The target is a 2Fe-2S ferredoxin-type domain-containing protein from Enterobacterales.

Target sequence: MSKFHCHIRDTAIDFPMSENESVLSAAYEAGVELPYRCASGYCGVCKVRLTSGNVNMDHSGGISRKDMADGYILPCCSVPLSNLEIEPVSSC

Starting minibinder: GPHIQILSSKDYLRFLNDPKIFEKIKKNFKGKVELIEVGDNLVVIITNKKGRKLIQIFPKSDKDLPQ

This is the structural model for those sequences.
Amino acid sequence: MSKFHCHIRDTAIDFPMSENESVLSAAYEAGVELPYRCASGYCGVCKVRLTSGNVNMDHSGGISRKDMADGYILPCCSVPLSNLEIEPVSSC
Amino acid sequence: GPHIQILSSKDYLRFLNDPKIFEKIKKNFKGKVELIEVGDNLVVIITNKKGRKLIQIFPKSDKDLPQ
Repeated sequence: MSKFHCHIRDTAIDFPMSENESVLSAAYEAGVELPYRCASGYCGVCKVRLTSGNVNMDHSGGISRKDMADGYILPCCSVPLSNLEIEPVSSC
Repeated sequence: GPHIQILSSKDYLRFLNDPKIFEKIKKNFKGKVELIEVGDNLVVIITNKKGRKLIQIFPKSDKDLPQ
């Protein structure tokens, strides 16, 4: 049973998430391809804008304080705390 | 089919020198996470609950990568 859902803004894509796995992991389980590279929070390739909701992010330097203030998260190391809405961005 | 991500030799060195990298991959994915060696490369295989695979290739040298 999923506890939360993630909606990708301006698309029909909505996928379930549990409270104990990363957003990237939940997306992949649902067959939704999000950008990623290191999968461990140091490279920043997975960065997306979080337009609604909250996460617990355990990054390894792949995201700046400015990016976090601008509403970005790293799905590869972010565990959902609520239903989420994200906006797709270009991978680097 | 499997989703394959080819990283760089800098990522290889980071992976070897920072044990937290592999631990974070294991922490953040619910499925089975395996680490194997294929030639000179390290390969991380993440298999989700449905059997789908994410594959990361950490090459020791960028010029030895298949294209």

All structures and binding outcomes here are computed predictions, untested by experiment.

Problem: The binder's His3 hydrogen-bonds to target Tyr36, and its Phe58 grazes target Tyr42. Does H3Y+F58M compromise binding relative to the parent, meaning the best design so far?

Solution: No, predicted binding is about the same, and the parent stays. Tyr3 trades the Tyr36 bond for packing against target Tyr28 and Glu33, while Met58 makes no lasting contact. Gains and losses may cancel.

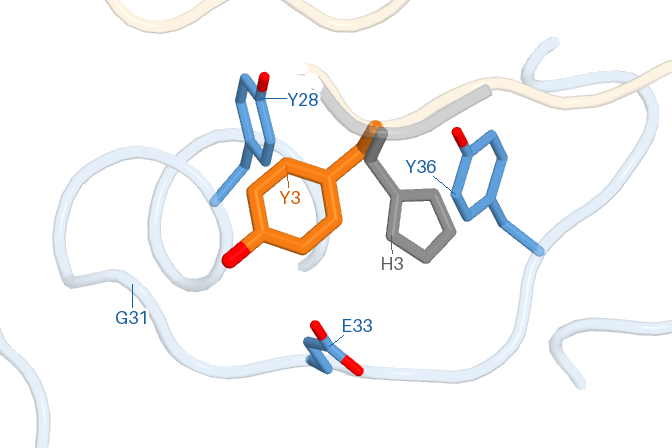
H3Y near target Tyr28, Glu33 and Tyr36, with the old side chain gray, the new one orange and target residues blue. In every panel, a dashed line is a polar contact in that particular model; the text goes by what most predictions agree on, which may be fewer bonds.

Problem: The binder's Gln5 hydrogen-bonds to the backbone of target Tyr36, while Asp11 forms a salt bridge with target Arg37 and bonds to Tyr42. Is Q5L+D11W a weaker or stronger partner?

Solution: Far weaker, the prediction says, and it is dropped. No reliable binding mode emerges. Losing polar bonds is a plausible cause, though either swap could be responsible.

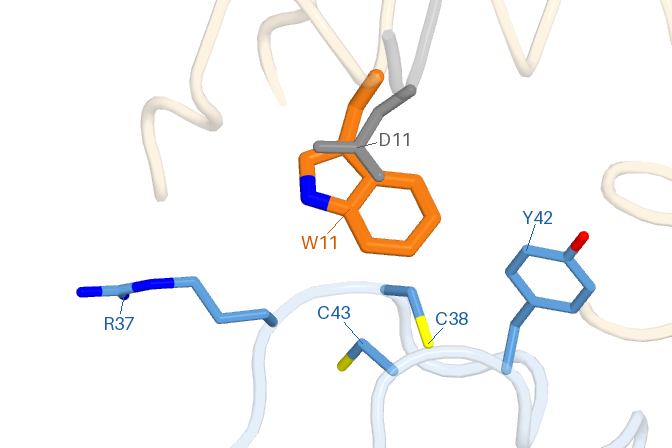
D11W beside target Arg37 and Tyr42.

Problem: Arg14, in the binder's first helix, rests on target Tyr42, and loop residue Lys49 brushes target Glu29. Will R14A+K49E let the binder engage more strongly?

Solution: No, less strongly in the model, so the parent stands. The binder's placement becomes uncertain. Alanine may leave Tyr42 uncovered, or glutamate may repel Glu29.

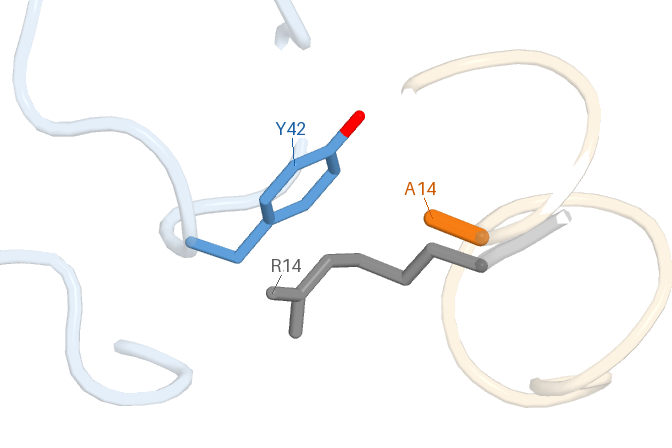
R14A beside target Tyr42.

Problem: The binder's Ser8 skims target Arg37, while Asn28, in the second helix, hydrogen-bonds to target Ser22 and the Cys76 backbone. Should S8W+N28Q be considered a gain-of-binding variant?

Solution: No, it is discarded with a large predicted loss. Without a dependable complex the cause is unclear, but bulky tryptophan or the longer glutamine could disturb a close fit.

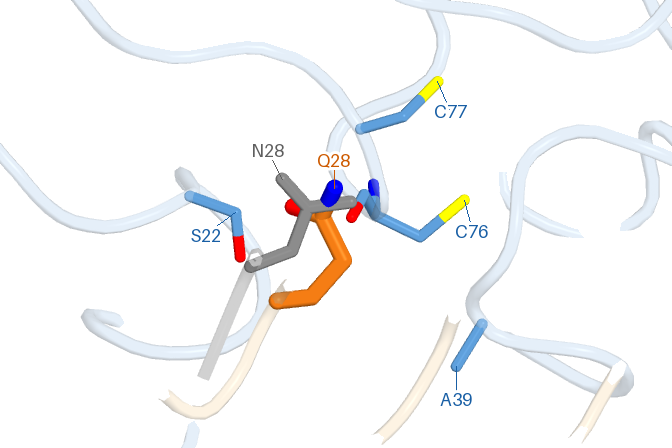
N28Q near target Ser22, Cys76 and Cys77.

Problem: The binder's loop residue Phe29 nestles against target Leu24, Ser25 and Ala39. Would F29K hurt how the binder sticks?

Solution: Yes, it is predicted to hurt badly and is rejected. The model finds no convincing fit, probably because this largely nonpolar patch suits an aromatic ring and cannot compensate for burying a charge.

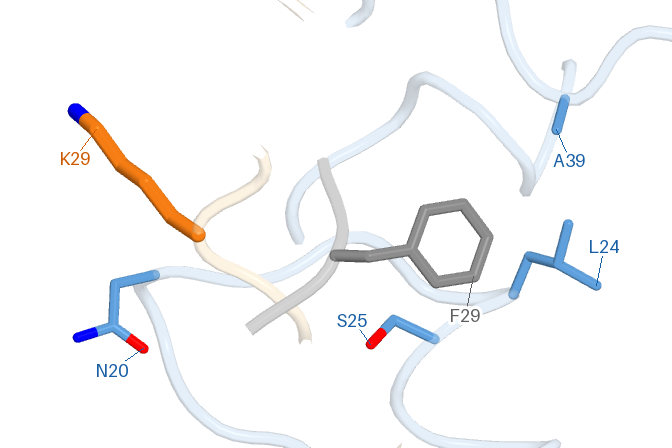
F29K laid onto the parent's pose, near target Leu24, Ser25 and Ala39.

Problem: The binder's Ile21 lies against target Ser40 and Tyr42, and its Lys30 bonds to target Asn20 and touches Glu21. May I ask whether I21F+K30L is bad news for binding?

Solution: Yes, the prediction is bad news, and the parent remains. No trustworthy arrangement appears. Phenylalanine might crowd the second helix against the target, but this round cannot separate the swaps.

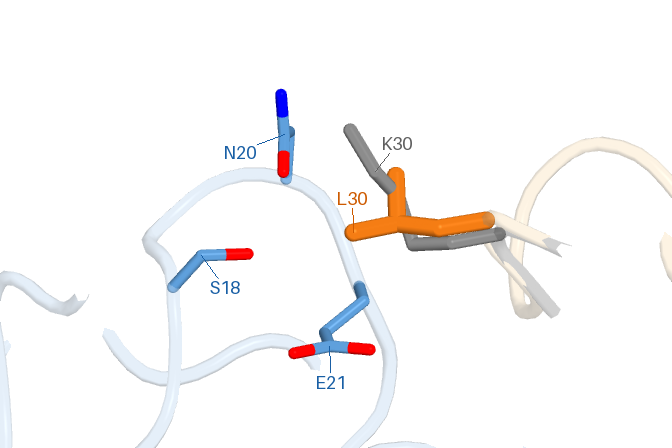
K30L near target Asn20 and Glu21.

Problem: Phe58, on the binder's fourth strand, only just reaches target Tyr42. Does F58R compromise binding relative to the parent?

Solution: Yes, predicted binding falls and the swap is dropped. The complex is uncertain, and so faint an original contact explains little. Since methionine seems tolerated, the position may need nonpolar character to support the binder's fold.

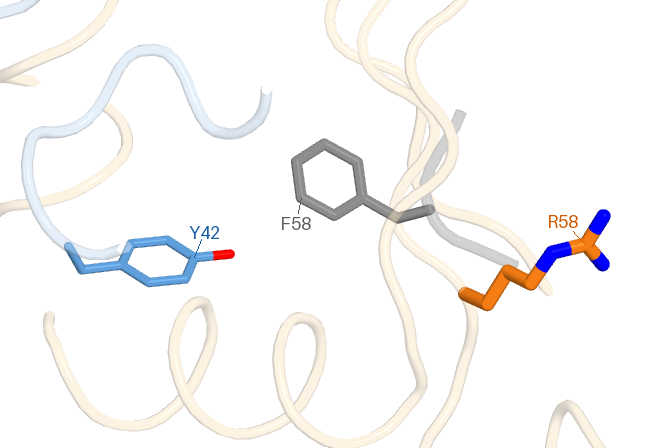
F58R beside target Tyr42.

Problem: The binder's Ile6 has no lasting target contact, while Gln56, on the fourth strand, hydrogen-bonds to the backbone of target Arg37 and Cys38. Is I6Y+Q56L a weaker or stronger partner?

Solution: Stronger, by prediction, and it becomes the parent. Tyr6 grazes Arg37, and Leu56 lightly touches the target from Tyr36 to Ala39. With hydrogen bonds lost, the contacts do not explain the gain. Leucine may be easier to bury than glutamine, but neither swap is tested alone.

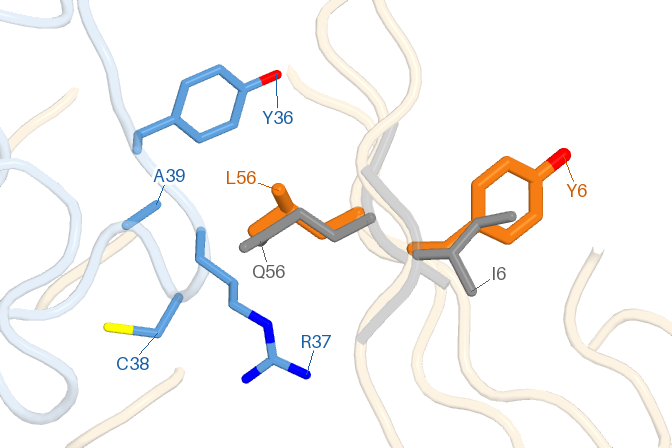
I6Y+Q56L near target Tyr36, Arg37, Cys38 and Ala39.

Problem: The binder's Leu7 leans on target Arg37 and Cys38, and Phe29 still covers target Leu24, Ser25 and Ala39. Will L7Y+F29N let the binder engage more strongly?

Solution: No, far less strongly in the model, and both swaps are discarded. No reliable pose results. As with F29K, a polar replacement for the ring probably costs packing, though Tyr7 may contribute.

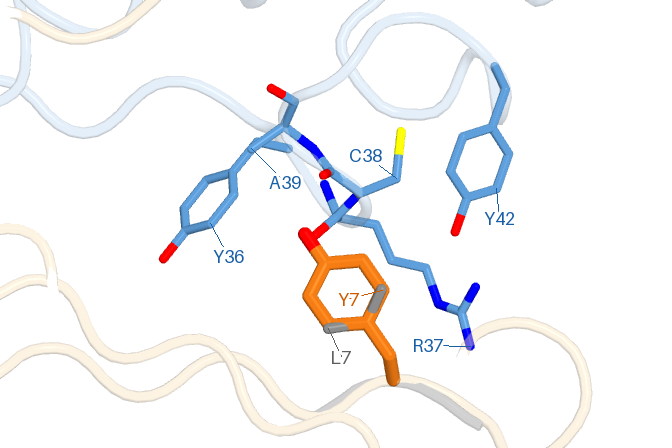
L7Y laid onto the parent's pose, near target Arg37 and Cys38.

Problem: The binder's Lys24 pairs with target Asp58 and bonds to His59 and Ser60, while its Lys53 backbone bonds to target Tyr28. Should K24F+K53R be considered a gain-of-binding variant?

Solution: No, computed binding drops sharply, so the parent stays. The binder has no clear placement. Arginine could preserve a backbone bond, so suspicion falls, without proof, on a bulky phenylalanine in polar surroundings.

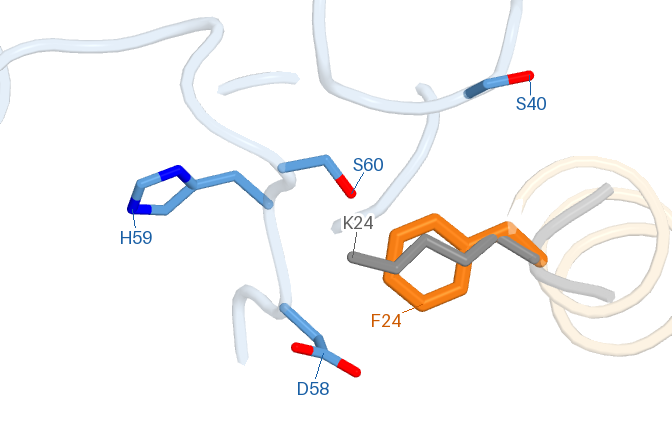
K24F near target Asp58, His59 and Ser60.

Problem: His3, on the binder's first strand, touches and hydrogen-bonds to target Tyr36. Would H3S hurt how the binder sticks?

Solution: No, it is actually predicted to help, and it is carried forward. Ser3 keeps a bond to Tyr36 and also meets target Tyr28, although binder Gln5 loses its bond to the Tyr36 backbone. A small hydroxyl side chain seems to fit better between the tyrosines.

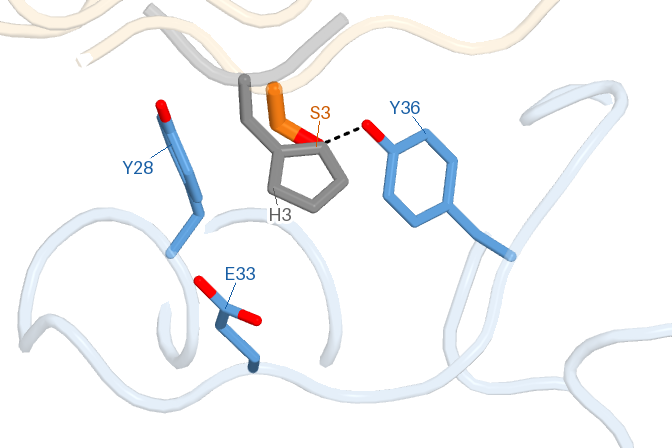
H3S near target Tyr28 and Tyr36.

Problem: The binder's loop residue Lys30 contacts target Asn20 and Glu21, and its Arg52 rests on target Tyr28. May I ask whether K30P+R52Q is bad news for binding?

Solution: No, the prediction is good news, and this becomes the parent. Pro30 keeps only Glu21, while Gln52 touches both Tyr28 and target Glu29. Binder Lys50 and Leu56 gain packing against target Glu29 and Ala39, respectively, as some other packing is lost. Proline may stiffen the loop, but the credit could belong to either swap.

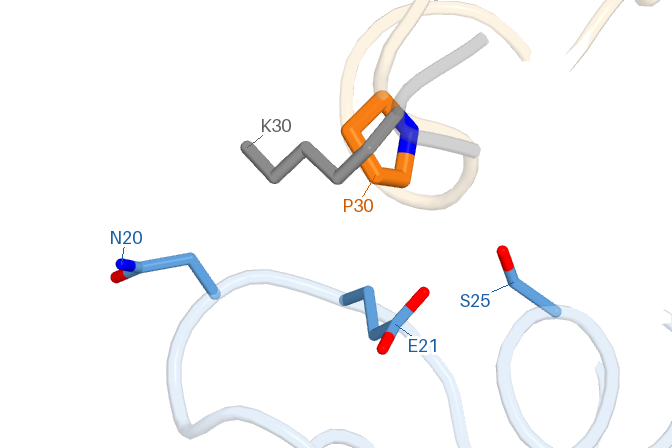
K30P near target Asn20 and Glu21.

Problem: The binder's Ser8 brushes target Arg37, while Asp11, in the first helix, pairs with that arginine and bonds to target Tyr42. Does S8Q+D11E compromise binding relative to the parent?

Solution: Yes, severely in the prediction, and it is rejected. Gln8 remains peripheral, and Glu11 keeps the salt bridge but loses the hydrogen bond to Tyr42. The charge is unchanged, so aspartate's shorter reach may be what matters.

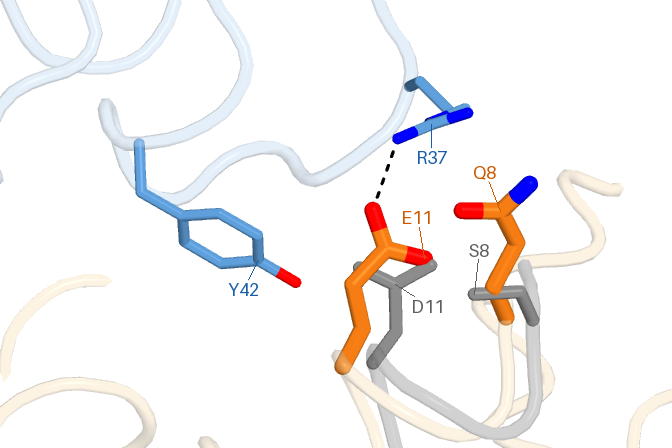
S8Q+D11E beside target Arg37 and Tyr42.

Problem: The binder's Gln5 lies against target Tyr36 and Arg37, and Lys24 bonds to target Asp58, His59 and Ser60. Is Q5I+K24R a weaker or stronger partner?

Solution: Weaker, the model suggests, so the parent holds. Ile5 keeps the same neighbors, and Arg24 retains Asp58 and Ser60 while reaching target Ser40. However, binder Ser3 loses its hold on target Tyr28 and Tyr36, which may outweigh the added contacts.

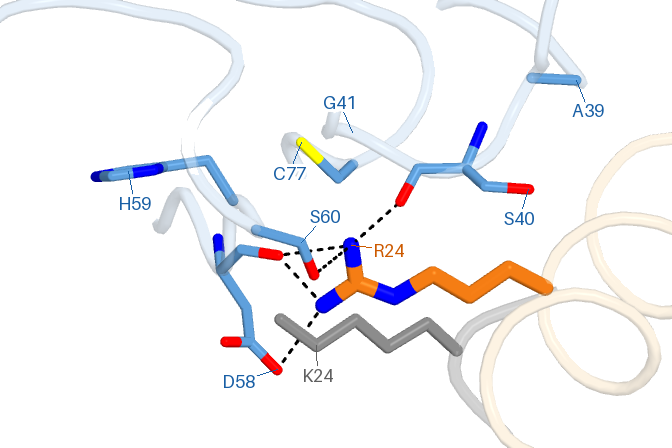
K24R near target Ser40, Asp58 and Ser60.

Problem: The binder's Ser3 hydrogen-bonds to target Tyr36 and, through its backbone, to Tyr28, while Gln52 touches target Tyr28 and Glu29. Will S3I+Q52R let the binder engage more strongly?

Solution: No, predicted engagement is far weaker, and the pair is dropped. Ile3 touches both tyrosines but bonds to neither, and Arg52 loses Glu29. The missing hydrogen bonds are a likely cause, though not isolated here.

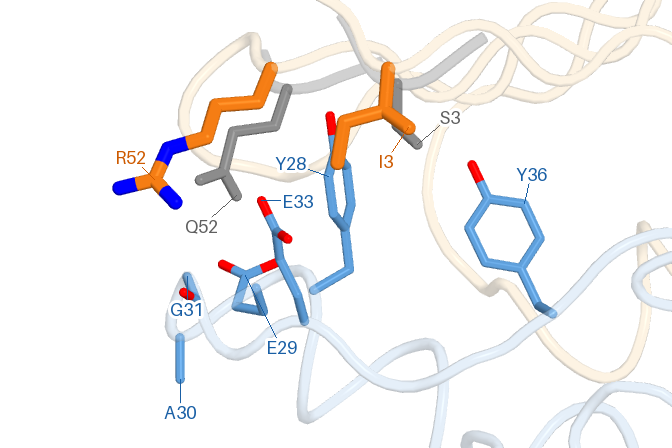
S3I+Q52R near target Tyr28, Glu29 and Tyr36.

Problem: Lys24, in the binder's second helix, has a salt bridge to target Asp58 and bonds to Ser60 and the His59 backbone. Would K24A hurt how the binder sticks?

Solution: No real effect is predicted, and the parent stays. Ala24 gives up those bonds and merely grazes target Ser40, which binder Ile21 now contacts. The lysine's bonds may barely repay the cost of shedding water.

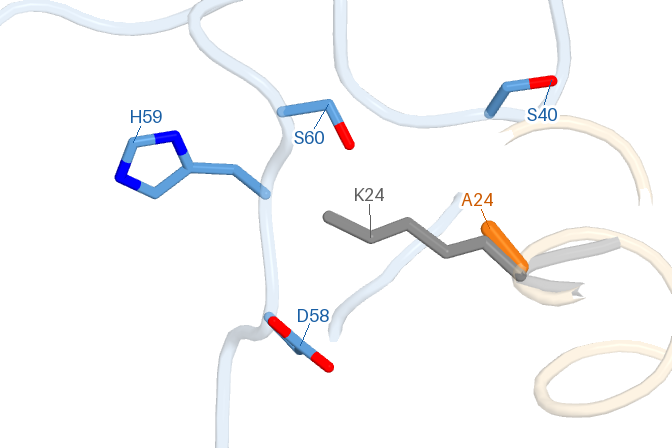
K24A near target Ser40, Asp58 and Ser60.

Problem: The binder's loop residue Leu7 contacts target Arg37 and Cys38, and Gln52 meets target Tyr28 and Glu29. May I ask whether L7Q+Q52R is bad news for binding?

Solution: It is neither good nor bad in the prediction, so the parent is retained. Gln7 hydrogen-bonds to Arg37 and Arg52 to the Tyr28 backbone, perhaps offsetting lost packing against Cys38 and Glu29. Tolerance of Arg52 here also points to Ile3 as the trouble in S3I+Q52R.

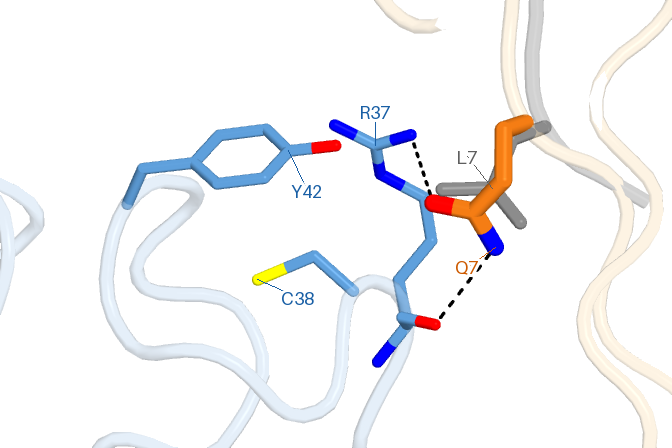
L7Q near target Arg37 and Cys38.

The best design overall carries H3S+I6Y+K30P+R52Q+Q56L and is predicted to bind far better than the start, with a confidently modelled interface.

Final sequence: GPSIQYLSSKDYLRFLNDPKIFEKIKKNFPGKVELIEVGDNLVVIITNKKGQKLILIFPKSDKDLPQ

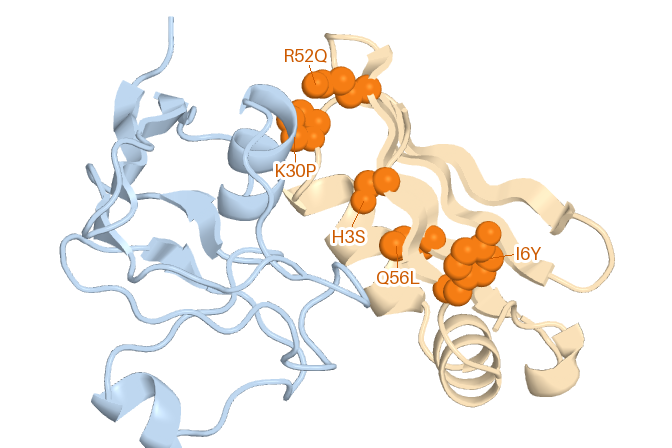
The final complex, with the target pale blue, the binder pale orange and side chains that differ from the start as orange spheres.

For this target, the predictions favor a binder with phenylalanine at 29 against target Leu24, Ser25 and Ala39, and a small hydrogen-bonding serine at 3 between target Tyr28 and Tyr36. Paired swaps also support keeping Asp11 against target Arg37 and Tyr42, Arg14 on that tyrosine and Asn28 beside target Ser22. Tyr6 with Leu56, and Pro30 with Gln52, are favored as pairs, with their individual shares unknown.

The predictions argue against a charged or polar residue at binder position 29 and arginine at 58. Less certainly, they disfavor isoleucine at 3, nonpolar replacements at 5, and larger side chains at 8, 11, 24 and 28. Lys24 can shrink to alanine at little predicted cost, so a residue rich in contacts need not be one that carries the interface.